A nanobody at this site has to pair with charged side chains, cover exposed hydrophobic ones and satisfy the backbone of nearby loops, all with a few short loops of its own. The target is Rpo6, a subunit of DNA-directed RNA polymerase from the TACK group of archaea. Every structure and outcome here comes from computer prediction, and none from laboratory measurement.

The target sequence is: MSKGNTSSSKFQVKIGPPWLTRFEKARILGIRALQISFGAPVLIPVEESENIDAIKIAERELEMGVLPIVIVRWTPEGRVQDIPLKFLKLSPP

The starting nanobody is: QVQLQESGGGLVQPGGSLRLSCAASGTPIRYLLLGWYRQAPGKERELVASINGNDQTKYAESVEGRFTISRDNVKNTLYLQMNSLKPEDTAMYYCRDKYRDSWGQGTQVTVSS

The predicted pose of the binder on its target:
Amino acid sequence: MSKGNTSSSKFQVKIGPPWLTRFEKARILGIRALQISFGAPVLIPVEESENIDAIKIAERELEMGVLPIVIVRWTPEGRVQDIPLKFLKLSPP
Amino acid sequence: QVQLQESGGGLVQPGGSLRLSCAASGTPIRYLLLGWYRQAPGKERELVASINGNDQTKYAESVEGRFTISRDNVKNTLYLQMNSLKPEDTAMYYCRDKYRDSWGQGTQVTVSS
Repeated sequence: MSKGNTSSSKFQVKIGPPWLTRFEKARILGIRALQISFGAPVLIPVEESENIDAIKIAERELEMGVLPIVIVRWTPEGRVQDIPLKFLKLSPP
Repeated sequence: QVQLQESGGGLVQPGGSLRLSCAASGTPIRYLLLGWYRQAPGKERELVASINGNDQTKYAESVEGRFTISRDNVKNTLYLQMNSLKPEDTAMYYCRDKYRDSWGQGTQVTVSS
């Protein structure tokens, strides 16, 4: 996916806060952990000695910015915005 | 396996500037969650600044606006640019990898006239 037209200096979050909400984060981590448990390839190097479970792997992937996920937000009035995950702060101010 | 080496500390007058470096080896720095911590004599270590894989940063309130964390993936090095230094910034500064709980040896910053 090309990133040339979505540089961080131009992207604006128009629906919801500029950070990943706790609900969105929990949903992403749960789904990703399930995928990993089903054998999906892990997107970060993980050493065997770390004794790490799928949820912890998913959390690292989120913090490392390697998850190619788009968050879709909408309003009851019918506005929709697709937000690449990398443009959301990972915690509220 | 991951090794961190801090450098760039020293003695500086109030209002001065320093740039700390943390050279990482063993793993590309993009796969580390690095931050700068400091410990003044008789105090606990505290977070100064951190940066995630999307280059999003956090700063302690006491340093916000004066310190800037950055990462150079080519040089495999984390930086802390410290401007407008105050005597209260005097401390041993450490680089830390959150996931492996690895610390560097520390570099001393002393701010006094």

Residues are numbered sequentially along each chain, without an antibody numbering scheme. Each step makes one or two substitutions in the template, meaning the best design so far, and is judged against it. Substitutions are always in the binder.

Q: Tyr31, in the binder's CDR1, rests against the target's Pro45. What does Y31W do?

A: The variant is a better predicted binder and becomes the template. Trp31 lies against the target's Ile44 and Val66 as well as Pro45, so the larger ring probably covers this hydrophobic patch more fully. The gain comes even though the binder's Arg100 loses its salt bridge to the target's Glu50.

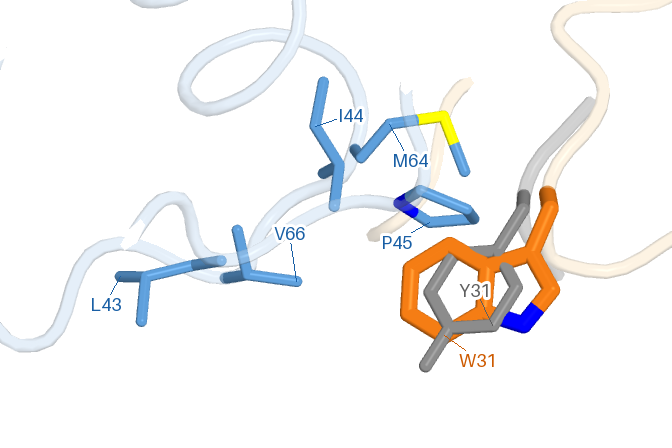
Y31W beside the target's Ile44, Pro45 and Val66, with the old side chain gray, the new one orange and target residues blue. Throughout, dashed lines are the polar contacts of just the one model drawn; the text follows the consensus of the predictions, so the two can differ.

Q: In CDR3, Tyr99 sits against the target's Arg60 and Met64 and hydrogen-bonds to the Arg60 backbone. How does Y99H fare?

A: It gives a better predicted binder, and His99 is carried forward. Histidine keeps the packing, bonds to Arg60 through its own backbone and hydrogen-bonds to the target's Glu63. The Arg100 salt bridge also returns. A compact polar ring may fit more easily among these charged neighbors.

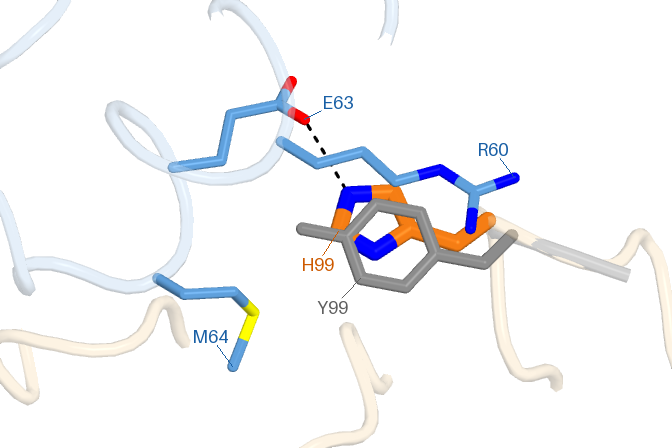
Y99H with the target's Arg60, Glu63 and Met64.

Q: Arg30, in CDR1, only grazes the target's Met64. What follows from R30D?

A: This is a far poorer predicted binder, which the model cannot place with confidence. So light a contact does not explain the loss, though reversing the charge may be unfavorable near a site containing several glutamates.

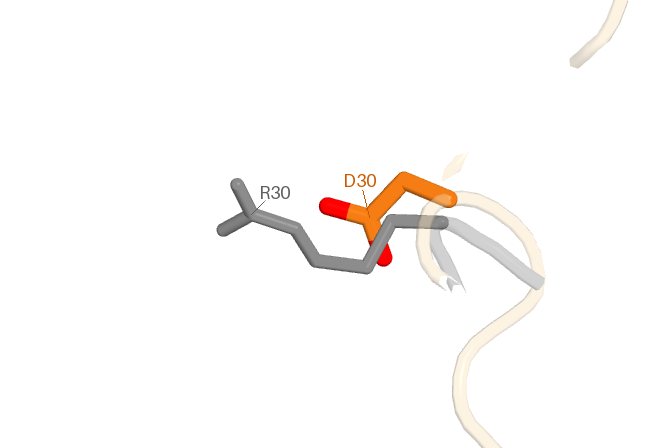
R30D laid onto the template's pose, with no target residue close enough to draw.

Q: Gly53, in CDR2, shares a backbone-to-backbone hydrogen bond with the target's Glu63, while His99 contacts Arg60, Glu63 and Met64. What happens with G53A and H99F together?

A: The pair makes a far poorer predicted binder. Ala53 leans on Met64 and lacks the backbone bond, and Phe99 packs against Glu63 without hydrogen-bonding to it. The binder's Trp31 reaches Met64, but its Asn54 leaves the target's Lys86. Losing hydrogen bonds to Glu63 is a plausible cause, although neither substitution can be singled out.

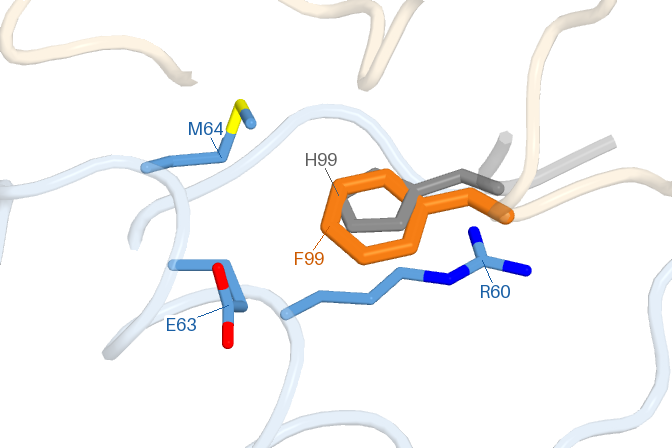
H99F with the target's Arg60, Glu63 and Met64.

Q: Pro28, in CDR1, has no lasting contact with the target, and Asn54, in CDR2, rests on the target's Lys86. What comes of combining P28D and N54F?

A: The result is a far poorer predicted binder with no reliable docking position. Replacing proline could loosen CDR1, the added negative charge could be unwelcome, or the new ring could fit badly. This step cannot separate those possibilities.

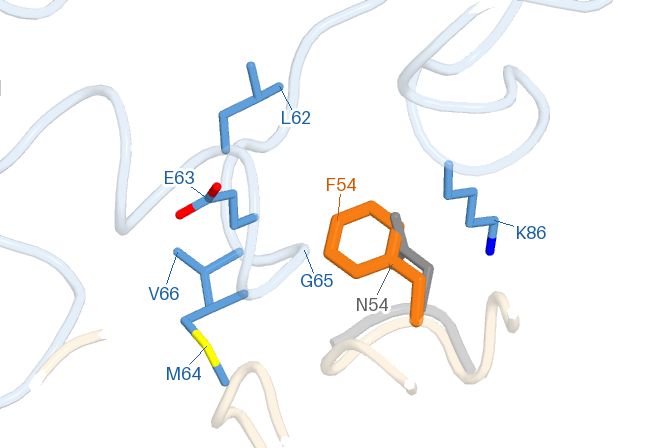
N54F laid onto the template's pose, near the target's Leu62 to Val66 and Lys86.

Q: Lys58, in CDR2, hydrogen-bonds to the target's Ser91. What is the effect of K58S?

A: Predicted binding is about the same, and the template stays. Ser58 makes no consistent contact, which suggests that the bond to Ser91 contributes little, perhaps because water can readily replace it.

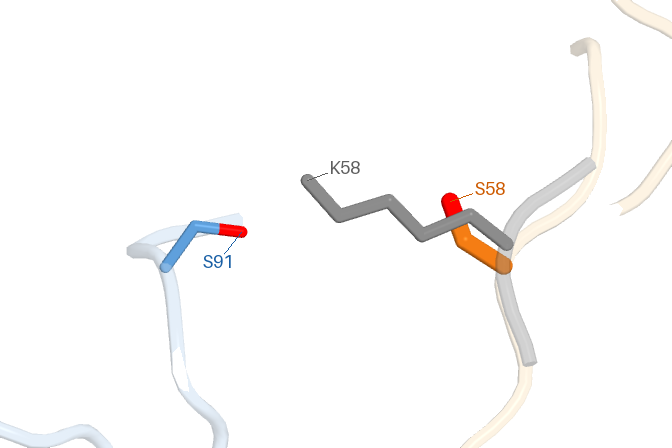
K58S with the target's Ser91.

Q: Trp31 covers the target's Ile44, Pro45 and Val66. Where does W31F leave the design?

A: It is a far poorer predicted binder. Phe31 still meets Ile44 and Pro45 but misses Val66, as the original tyrosine did. The patch appears to need the span of tryptophan's fused rings, beyond aromatic character alone.

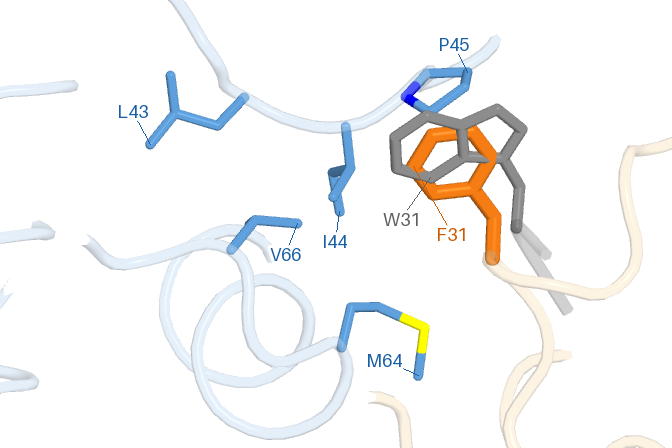
W31F with the target's Ile44, Pro45 and Val66.

Q: What if K58H replaces the lysine that bonds to the target's Ser91?

A: The prediction is essentially unchanged, so the template keeps Lys58. His58 finds no regular partner on the target, again suggesting that this contact is dispensable.

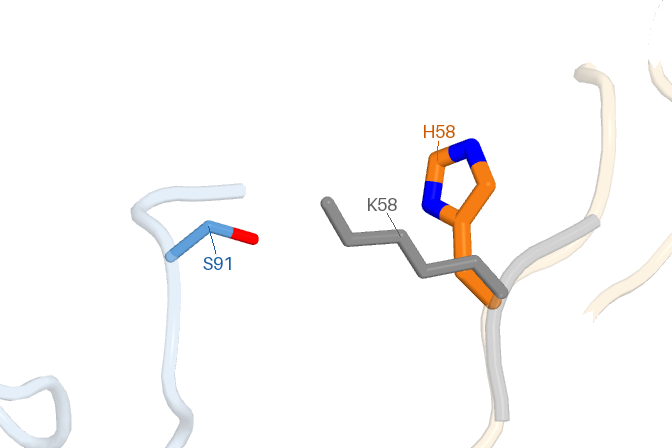
K58H with the target's Ser91.

Q: His99 touches the target's Arg60, Glu63 and Met64. Next to it, Arg100 forms a salt bridge with Glu50 while lying near the similarly charged Arg60. How do H99Y and R100K perform together?

A: They yield a poorer predicted binder. Tyr99 keeps the packing and the Glu63 bond but lacks the backbone bond to Arg60. Lys100 pairs with the target's Glu47 as well as Glu50, and the binder's Gln56 gains a bond to the target's Leu90 backbone. The earlier advantage of histidine makes tyrosine a suspect, but the effect of lysine alone is unknown.

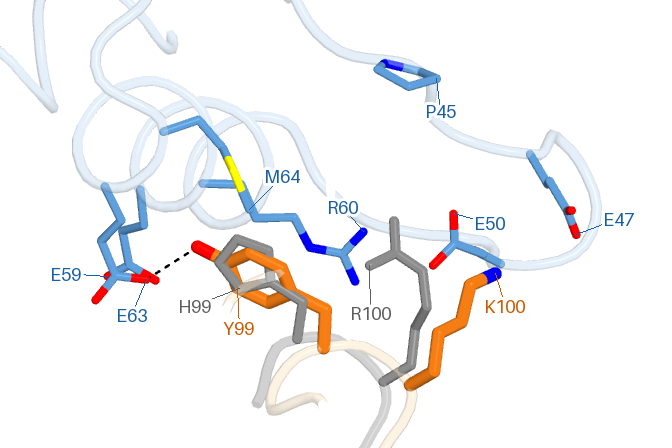
H99Y and R100K among the target's Glu47, Glu50, Arg60, Glu63 and Met64.

Q: How does K58N compare with Lys58 and its hydrogen bond to the target's Ser91?

A: The variant is an equally good predicted binder, more or less, and is not adopted. Asn58 just brushes Ser91. With serine, histidine and asparagine all tolerated, neither length nor positive charge seems necessary here.

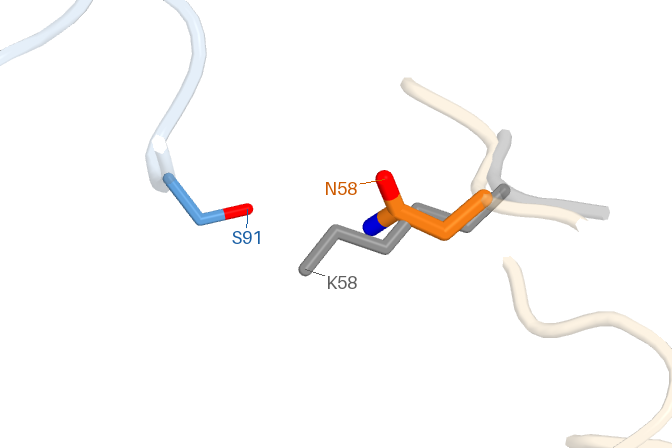
K58N with the target's Ser91.

Q: Arg100 is attracted to the target's Glu50 but sits close to its positive Arg60. What does removing the side chain with R100G do?

A: It produces a far poorer predicted binder. Gly100 makes no sustained contact, and His99 loses its backbone bond to Arg60. The salt bridge probably outweighs any repulsion, and glycine's flexibility may also unsettle CDR3.

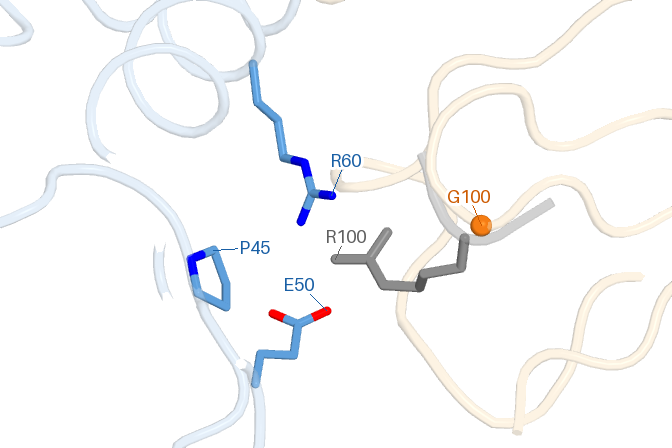
R100G with the target's Pro45, Glu50 and Arg60.

Q: Gly53 bonds to the backbone of the target's Glu63, and Arg100 pairs with Glu50. What results from G53T with R100E?

A: The design is a far poorer predicted binder, and its placement on the target is uncertain. A branched threonine could obstruct the close backbone approach, while glutamate could repel Glu50. Either or both may be responsible.

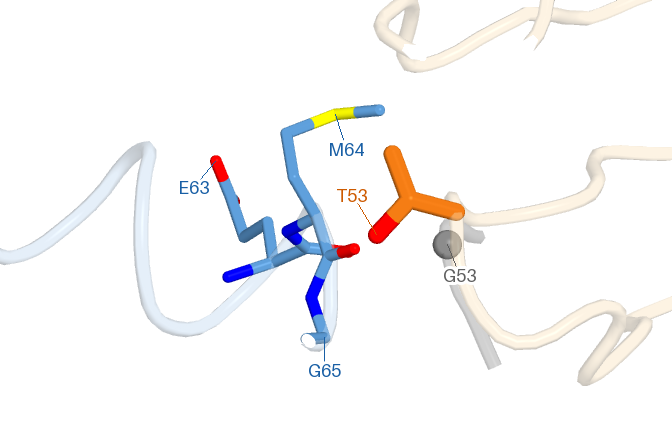
G53T laid onto the template's pose, beside the target's Glu63, Met64 and Gly65.

Q: Asn54 rests on the target's Lys86, and Lys58 bonds to Ser91. What happens when N54F is paired with K58N?

A: This is a better predicted binder, and both substitutions enter the template. Phe54 nestles against the target's Gly65, Leu85, Lys86 and Leu90, and Gln56 gains a bond to the Leu90 backbone. Asn58 only skims Lys89 and Ser91.

Since K58N alone made no clear difference, the gain probably comes from the phenyl ring covering this largely nonpolar surface, though cooperation between the substitutions is possible. The result also points to P28D as the likelier problem in the earlier pairing with N54F.

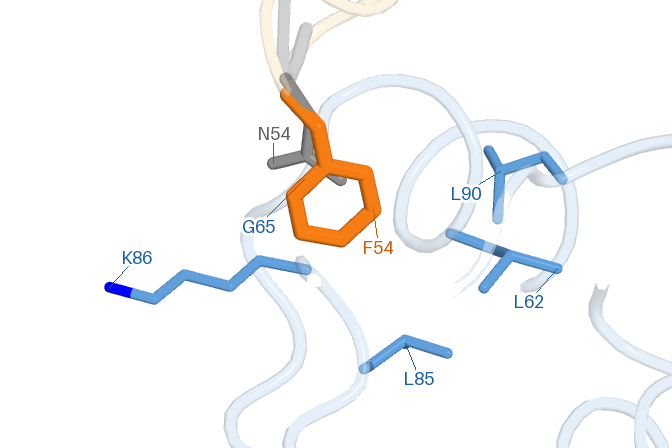
N54F with the target's Leu62, Gly65, Leu85, Lys86 and Leu90.

Q: Thr57, in CDR2, has no persistent contact with the target. What does T57Q bring?

A: Predicted binding stays roughly level, and the template retains threonine. Gln57 does not engage the target either, so the exchange of polar side chains probably has little bearing on the interface.

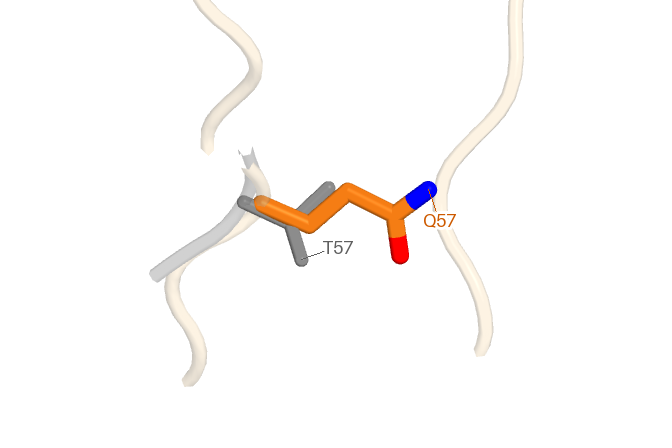
T57Q, with no target residue near enough to draw.

Q: Gly53 meets the target's Glu63 backbone to backbone. What is the outcome of G53N alone?

A: The variant is a far poorer predicted binder, with no dependable bound arrangement. This time the loss belongs to position 53. Together with the alanine and threonine variants, it suggests that a side chain either crowds the target or disturbs a loop shape that glycine allows.

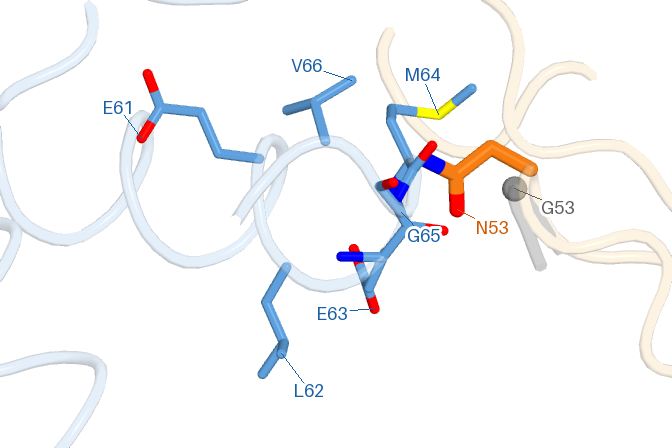
G53N laid onto the template's pose, alongside the target's Glu61 to Val66.

Q: Gln56, in CDR2, hydrogen-bonds to the backbone of the target's Lys86, Leu88 and Leu90. How does Q56N turn out?

A: It is a poorer predicted binder. Asn56 makes only glancing contact with Lys86, Leu88 and Lys89. The amide is the same, but with one methylene fewer it probably falls short of the backbone groups.

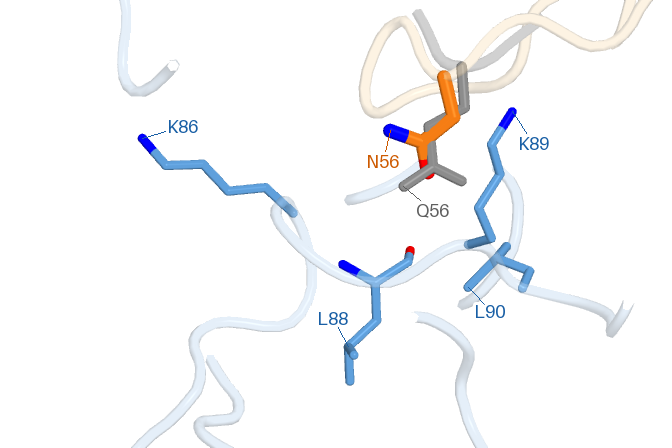
Q56N with the target's Lys86, Leu88, Lys89 and Leu90.

The best design overall carries Y31W, N54F, K58N and Y99H. It is a far better predicted binder than the starting nanobody, and its interface is modelled with confidence.

Its sequence is: QVQLQESGGGLVQPGGSLRLSCAASGTPIRWLLLGWYRQAPGKERELVASINGFDQTNYAESVEGRFTISRDNVKNTLYLQMNSLKPEDTAMYYCRDKHRDSWGQGTQVTVSS

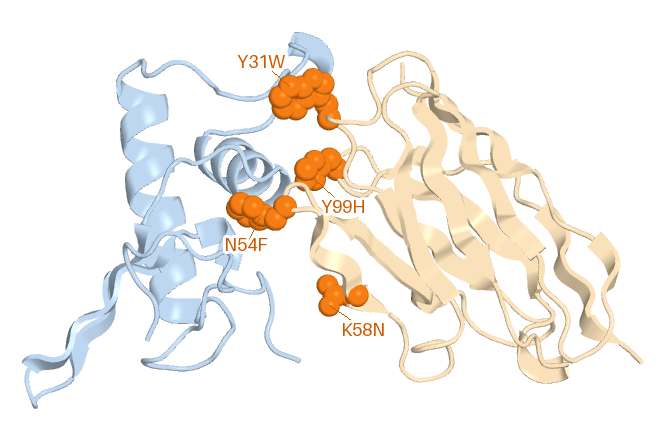
The final complex, with the target pale blue, the binder pale orange and the side chains that differ from the start as orange spheres.

For this target, the predictions favor aromatic cover on two surfaces: the binder's Trp31 across Ile44, Pro45 and Val66, and its Phe54 against Gly65, Leu85, Lys86 and Leu90. They also favor precise backbone contacts, with Gly53 lying close to the target's Glu63 and Gln56 long enough to reach the stretch from Lys86 to Leu90.

In CDR3, they favor the compact polar His99 among the target's Arg60, Glu63 and Met64, and the positive Arg100 facing Glu50. The binder's Lys98 also pairs with Glu63, and its Leu33 rests on Glu63 and Met64, but neither was varied. Arg30, which bonds to the target's Met64 backbone in the final model, is worth keeping, while positions 57 and 58 accept the polar replacements tried.

The predictions argue against a smaller ring at binder position 31, a side chain at 53, a shorter amide at 56, aspartate at 30 and glycine at 100. Acidic residues at 28 and 100 and phenylalanine at 99 also call for caution, although each was tested only alongside another substitution.